# Redesigning a minibinder against a pentatricopeptide repeat protein

The target is a pentatricopeptide repeat-containing protein from Ceratopteris richardii.

Target sequence: MLTVCADHGKKSELKRLWSCVQSSNKVSVCTYGVMMESLGKFGSIEEAEDLASKAERKRGRLIARVFNALLNVYVSHGRMEAVEELMLRIMKPTAVTYKHLISGYLKMGELDKALEHLRTARESFNI

Starting binder sequence: DDLREALKKLSLEELEEFSPLAKDIAEAMLKEFVDEVEEAKDDKDDDGDDVFEVYIEFIKEMFEWLEIVEEAIKEKKKR

The two are predicted to dock like this:
Amino acid sequence: MLTVCADHGKKSELKRLWSCVQSSNKVSVCTYGVMMESLGKFGSIEEAEDLASKAERKRGRLIARVFNALLNVYVSHGRMEAVEELMLRIMKPTAVTYKHLISGYLKMGELDKALEHLRTARESFNI
Amino acid sequence: DDLREALKKLSLEELEEFSPLAKDIAEAMLKEFVDEVEEAKDDKDDDGDDVFEVYIEFIKEMFEWLEIVEEAIKEKKKR
């Protein structure tokens, strides 16, 4: 019962919010990120993923920002396996990308993994 | 707070490894922030302030990590 209510109530409200944003005829890079985090917060990671796919039609800079937002959604939900898979798909991880990854592992108490990724980030930045 | 506690639980050896790595990432984030500012000057995006606020928040968080790590190192070395 709670799951059904959450699914229907949250999805309907999320779709209404997204429709309002689109009807404004103004969808910025920041708007995609905010909507993705909102969709993830309400428990619909799949809709955040769908929004990321729609945003991929934008230029490369938008794609990087969108991937970072999706990463944050996964981290917020403890979906670290999905985070690892997303990292493999990103052609050029940014410092913000690694910051989200490391923060997620630290918050989950996975200190070894956080340090491993910190070392990987340093190698990527040739530091 | 959760992050502060997690960082404080690291050993001295782990903290000394973490500190320079975190500093390097913070510097990289500052470079990325500068690049974002320069791109926004050519882009009339109404949500540009939200992007800058997000970057500033992340940068502040990284400096907080560094402060926590420095305090923990200092405390563990005092013994």
């Amino acid at each position: 019962m709670l799951t059904v209510c959450a699914d229907h109530g949250k999805k309907s409200e999320l779709k209404r919010l997204w429709s309002c944003v689109q009807s404004s005829n103004k969808v910025s890079v920041c708007t995609y990120g905010v909507m993705m985090e909102s969709l993830g917060k309400f428990g619909s990671i799949e809709e955040a993923e769908d929004l990321a796919s729609k945003a991929e039609r934008k230029r490369g800079r938008l794609i990087a920002r969108v991937f970072n937002a999706l990463l944050n959604v996964y981290v917020s939900h403890g979906r670290m396996e999905a985070v690892e898979e997303l990292m493999l798909r990103i052609m050029k991880p940014t410092a913000v990308t690694y910051k989200h990854l490391i923060s997620g592992y630290l918050k989950m108490g996975e200190l070894d993994k956080a340090l491993e990724h910190l070392r990987t980030a340093r190698e990527s930045f040739n530091i | 707070d959760d992050l502060r506690e997690a960082l404080k639980k690291l050993s001295l050896e782990e903290l000394e490894e973490f500190s320079p790595l975190a500093k390097d990432i913070a510097e990289a984030m500052l470079k990325e922030f500068v690049d974002e500012v320069e791109e926004a000057k050519d882009d009339k995006d109404d949500d540009g302030d939200d992007v800058f606020e997000v970057y500033i928040e992340f940068i502040k968080e990284m400096f907080e990590w560094l402060e926590i790590v420095e305090e923990a190192i200092k405390e563990k070395k005092k013994r």

Every structure and binding effect described here is predicted by computation, not measured.

## Round 1: A22S

Consider A22S, in the binder's second helix. It is predicted to hurt binding relative to the reference, the best design so far, which here is the starting sequence. Serine is more polar than alanine and less inclined to form helices, but neither design is placed reliably on the target, so contacts cannot explain the result. A22 stays.

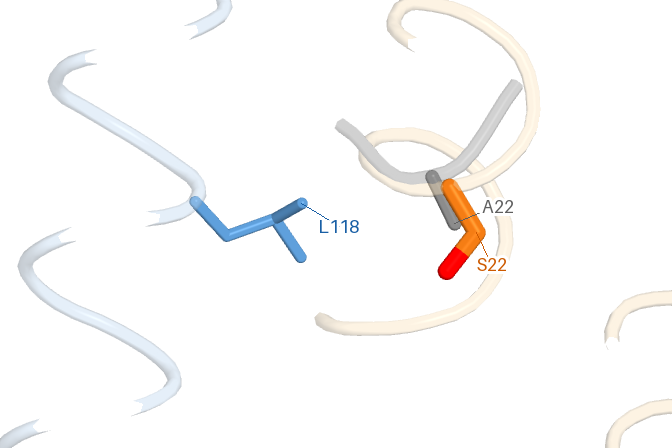
A22S near target L118, with the old side chain gray, the new one orange and the target blue. Only one of the repeated predictions is pictured each time, with dashes for its possible hydrogen bonds; a bond that most other predictions lack is treated as absent in the text.

## Round 2: E17K+M29L

Should E17K+M29L be made, recognition of the target is expected to deteriorate. The pair reverses a charge in helix 2 and swaps a flexible side chain for a branched one. With no dependable binding position before or after, the cause is unclear, and neither replacement is kept.

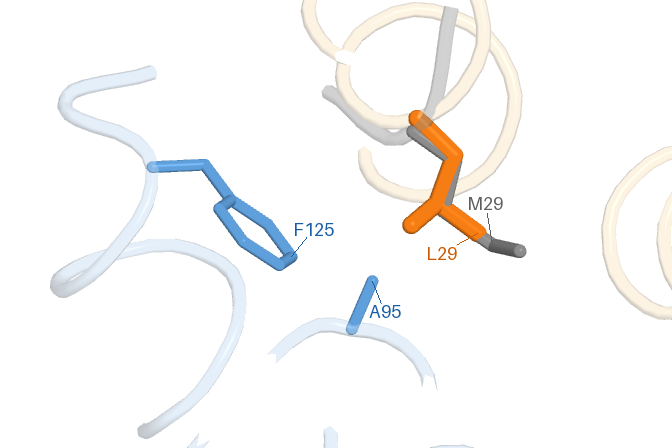
M29L near target A95 and F125, with the old binder laid onto the new pose.

## Round 3: A6I

With A6I, the binder is predicted to bind more strongly than the reference. A well-defined complex emerges, in which the new isoleucine in helix 1 rests against target L106 and K107. Its larger hydrocarbon side chain plausibly reaches a surface that alanine cannot, anchoring the helix. This design becomes the reference.

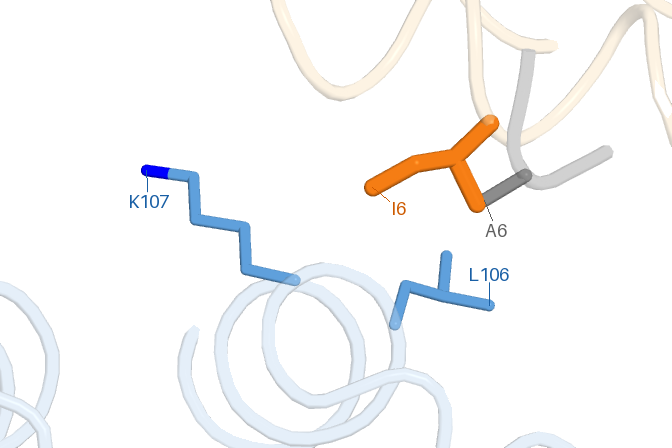
A6I beside target L106 and K107.

## Round 4: L3F+D24Y

Take L3F+D24Y. It hurts predicted binding and is discarded. In the reference, binder L3 in helix 1 touches target S103, L106 and K107, while binder D24 in helix 2 touches target I127 and forms a salt bridge with R122. The variant has no clear placement. The aromatic rings may be too bulky, though their effects cannot be separated.

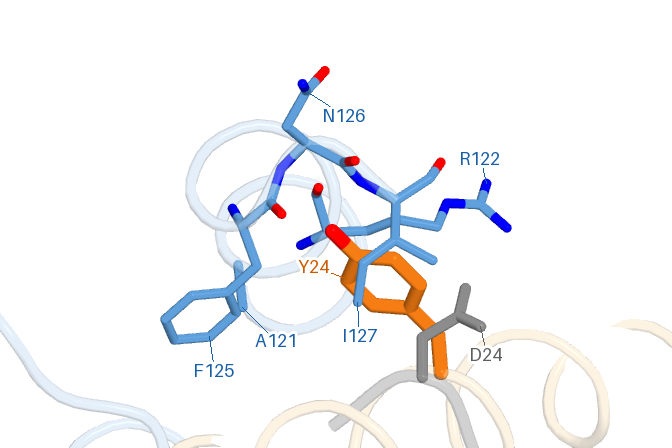
D24Y near target R122, F125 and I127, with the variant laid onto the earlier design's pose.

## Round 5: L3V+L21Y+I25P

If L3V+L21Y+I25P is made, predicted recognition deteriorates sharply, so the reference stands. There, binder L21 lies against target L118, R119 and R122, and binder I25 against target L118, A121 and F125. The variant no longer docks reliably. Proline lacks the backbone NH that a helix needs and may distort helix 2, but shortening L3 or enlarging L21 could also contribute.

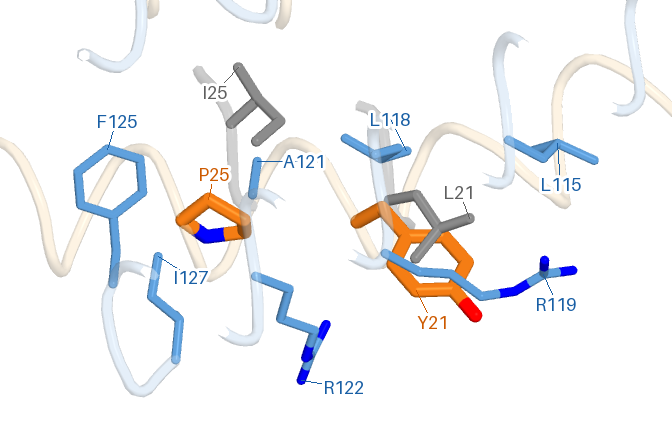
L21Y+I25P among target residues including L118, R122 and F125.

## Round 6: M29L

Evaluated alone, M29L gives far weaker predicted binding than the reference. Binder M29 nestles against target A95 and K99, whereas leucine leaves the complex uncertain. Both residues are hydrophobic, so shape is the likely issue: methionine's slender, unbranched chain may bend into a space that a forked one fits poorly. Methionine stays.

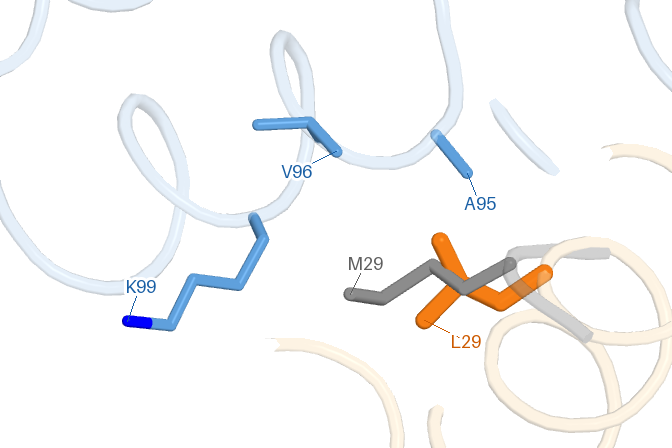
M29L beside target A95, V96 and K99.

## Round 7: E17N+F18W

Now consider E17N+F18W. It greatly harms modelled binding and is dropped. In helix 2, binder E17 forms a salt bridge with target R119, and binder F18 sits among target I102, L106, L115 and L118. The variant finds no convincing position. Asparagine removes the charge and tryptophan may overfill the hydrophobic patch, so either could be responsible.

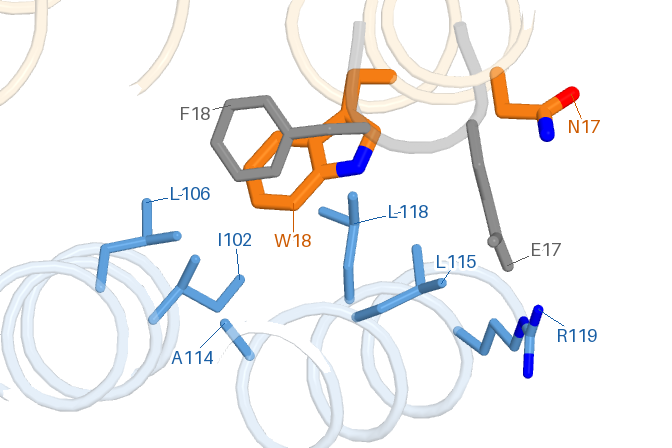
E17N+F18W with target residues including L106, L115 and R119.

## Round 8: E17W

Should E17W be made, recognition is expected to deteriorate severely. The binder's glutamate both touches target L115 and pairs with target R119, while the tryptophan variant cannot be placed with confidence. This suggests that a large neutral ring cannot substitute for the charge pair, consistent with the asparagine variant in round 7. E17 is retained.

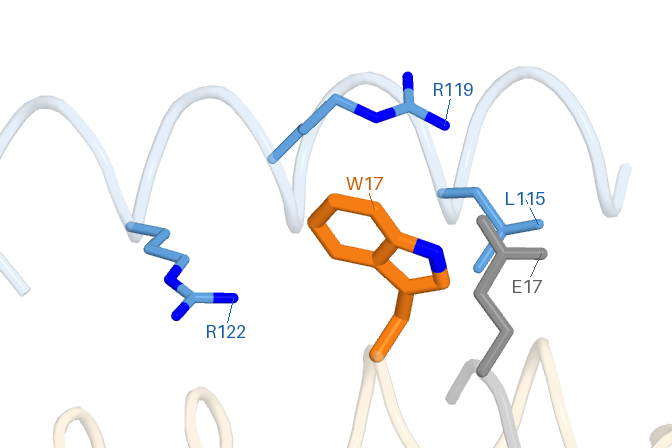
E17W near target L115, R119 and R122.

## Round 9: I25M+E32L

With I25M+E32L, the binder is computed to bind far more weakly, and the reference is unchanged. Binder E32, further along helix 2, contacts target T94 and A95 and hydrogen-bonds to the A95 backbone. A leucine side chain cannot make that bond, and methionine may alter the fit at position 25. The variant's placement is too uncertain to distinguish these explanations.

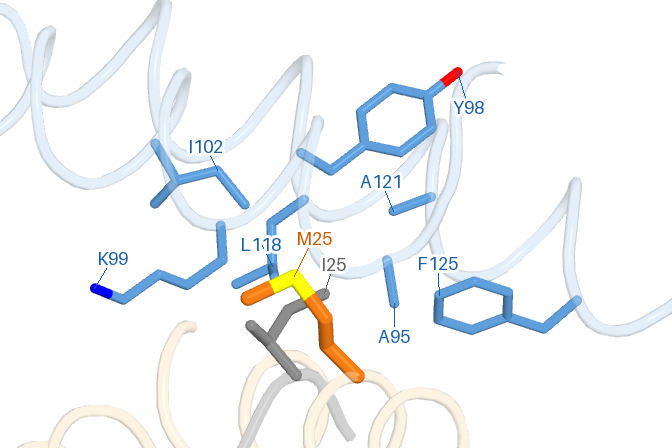
I25M among target residues including Y98, L118 and F125.

## Round 10: V54E

Turn to V54E, in helix 3. It leaves predicted binding about the same. The valine only grazes target C30 and R65, whereas glutamate forms a salt bridge with R65. Such a pair may gain little because both charges give up favorable contact with water. The reference stays as it is.

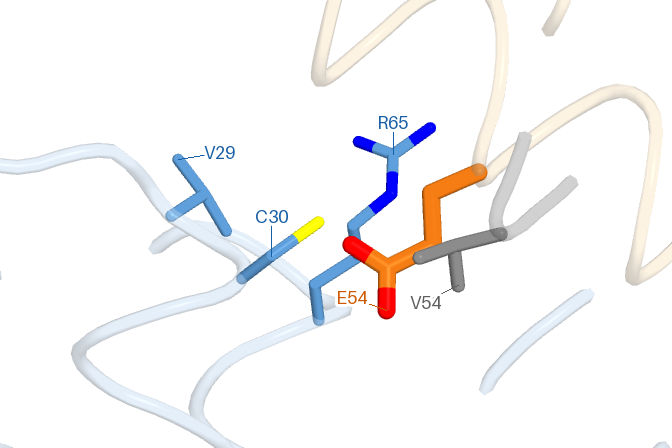
V54E near target V29, C30 and R65.

## Round 11: D24I+I25L+V54E

If D24I+I25L+V54E is made, predicted recognition improves, and all three are carried forward. Binder I24 still touches target R122 and I127, though the salt bridge is gone. Binder L25 keeps target L118 and now reaches A95, Y98 and K99, while binder E54 again pairs with target R65. Since V54E alone changes little, better hydrophobic fit in helix 2 is a reasonable inference, but neither replacement there is tested alone.

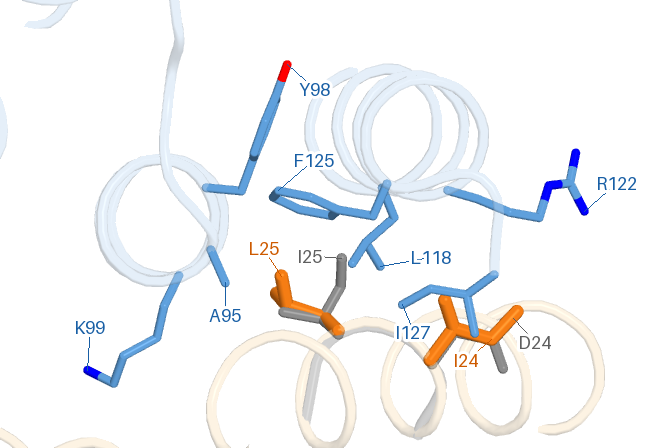
D24I+I25L with target residues including A95, K99, L118 and R122.

## Round 12: D50R+M62V

Evaluated together, D50R+M62V give stronger predicted binding and a new reference. Binder position 50, in a loop, still touches target C30, and position 62, in helix 3, still touches target K99. Elsewhere, binder I6 gains target L111, binder E14 moves from target L111 to L115 and near the like-charged D112, and binder L25 loses target Y98. These mixed changes do not clearly explain the gain.

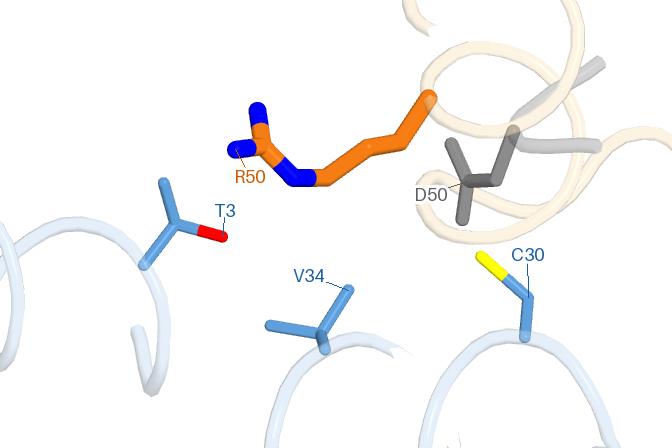
D50R near target T3, C30 and V34.

## Round 13: L7E

Consider L7E, in helix 1. It badly hurts predicted binding and is rejected. Binder L7 only brushes target L106, and glutamate makes no lasting contact. Yet the binder shifts: its L3 loses target L106 and its I6 loses target L111, although helix 2 picks up target Y98 and V96. The leucine may therefore matter mainly by holding helix 1 in place.

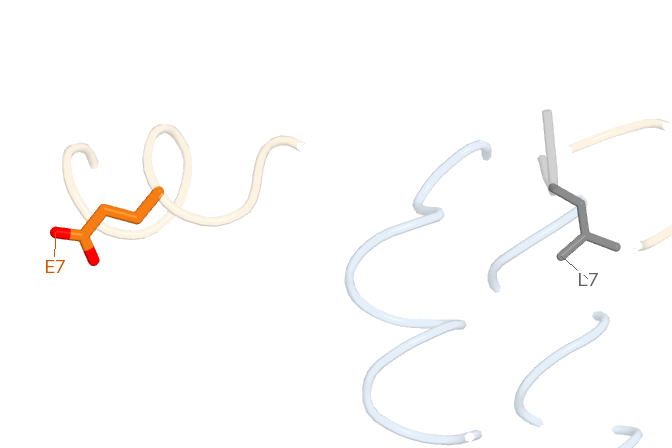
L7E with the old binder laid onto the new pose and no target residue close enough to draw.

## Round 14: E14H+M29L+R50I

Should E14H+M29L+R50I be made, recognition is expected to fall steeply, so none is adopted. Binder H14 keeps target L115 and removes a like-charge pairing with D112. However, binder position 29 trades target K99 for V96, and position 50 trades target C30 for V34. Binder L25 also loses target F125. Round 6 makes M29L a suspect without clearing the other replacements.

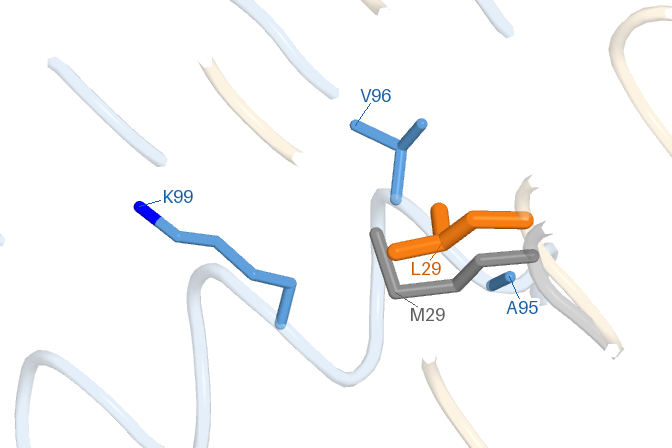
M29L with target A95, V96 and K99.

## Round 15: D1S+V51S

With D1S+V51S, the binder is predicted to bind more strongly, and it becomes the reference. Both positions lie in loops. Binder residue 1 has no stable target contact either way, and residue 51 gives up target C30. Binder D47 also loses target C30 and its hydrogen bonds to target S28 and T31. These losses do not explain the improvement, although serine may suit an exposed loop.

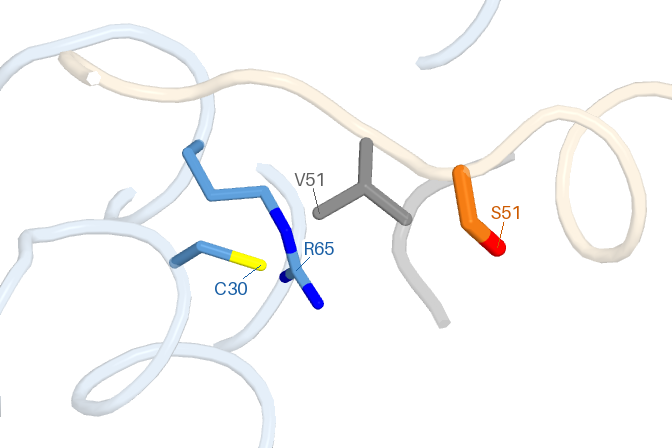
V51S near target C30 and R65.

## Round 16: L21A+Y55K

Take L21A+Y55K. It greatly weakens predicted binding and is not kept. Binder A21 retains target L118 and R122 but loses R119. In helix 3, binder K55 touches target V96 as tyrosine does, but brings a positive charge near target R65. Reduced hydrophobic contact and charge repulsion could both contribute.

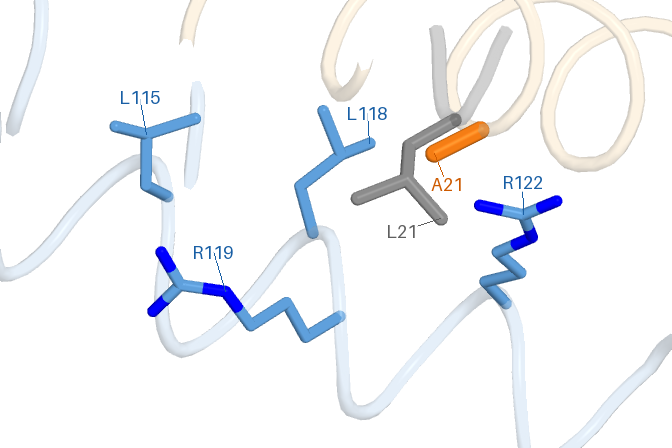
L21A beside target L115, L118, R119 and R122.

## The resulting design

The best design comes from round 15 and carries D1S+A6I+D24I+I25L+D50R+V51S+V54E+M62V. Its predicted binding is far better than that of the start, and its interface is modelled with confidence.

Final binder sequence: SDLREILKKLSLEELEEFSPLAKILAEAMLKEFVDEVEEAKDDKDDDGDRSFEEYIEFIKEVFEWLEIVEEAIKEKKKR

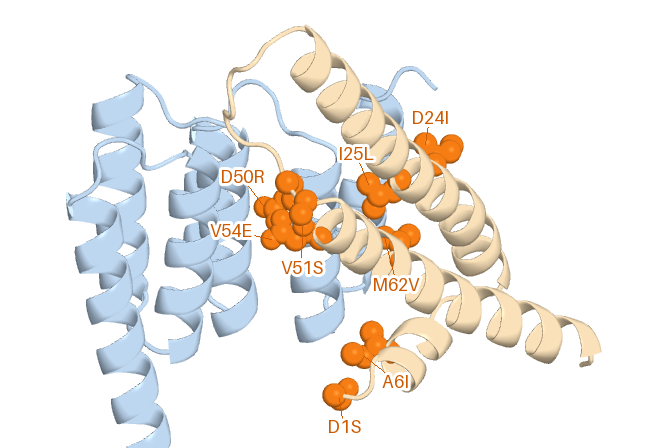
The final complex, with the target pale blue, the binder pale orange and side chains that differ from the start as orange spheres.

## What this target wants from a binder

The predictions favor a closely fitted hydrophobic face. In helix 1, binder L3 and I6 cover target L106, G109 and L111, apparently supported by binder L7. Isoleucine at position 6 is the only gain traced to a single replacement. In helix 2, binder F18, L21 and L25 surround target L118, and the unbranched binder M29 meets target A95, V96 and K99. In helix 3, the aromatic binder residues Y55, F58 and W65 cover target residues from V96 to L106, though none is varied alone.

Around this face, the predictions favor keeping glutamates at binder position 17, opposite target R119, and position 32, at the target A95 backbone. The final model also pairs binder D47, R50, E54 and E61 with target R59, E37, R65 and K99, respectively. Not every salt bridge counts: adding one at position 54 alone changes little, and an improved design gives up the one at position 24.

The predictions argue against tryptophan at binder position 17, leucine at 29 and glutamate at 7. Less certainly, since the evidence comes from combined replacements, they disfavor proline in helix 2, larger rings at positions 3, 18, 21 and 24, alanine at 21 and lysine at 55.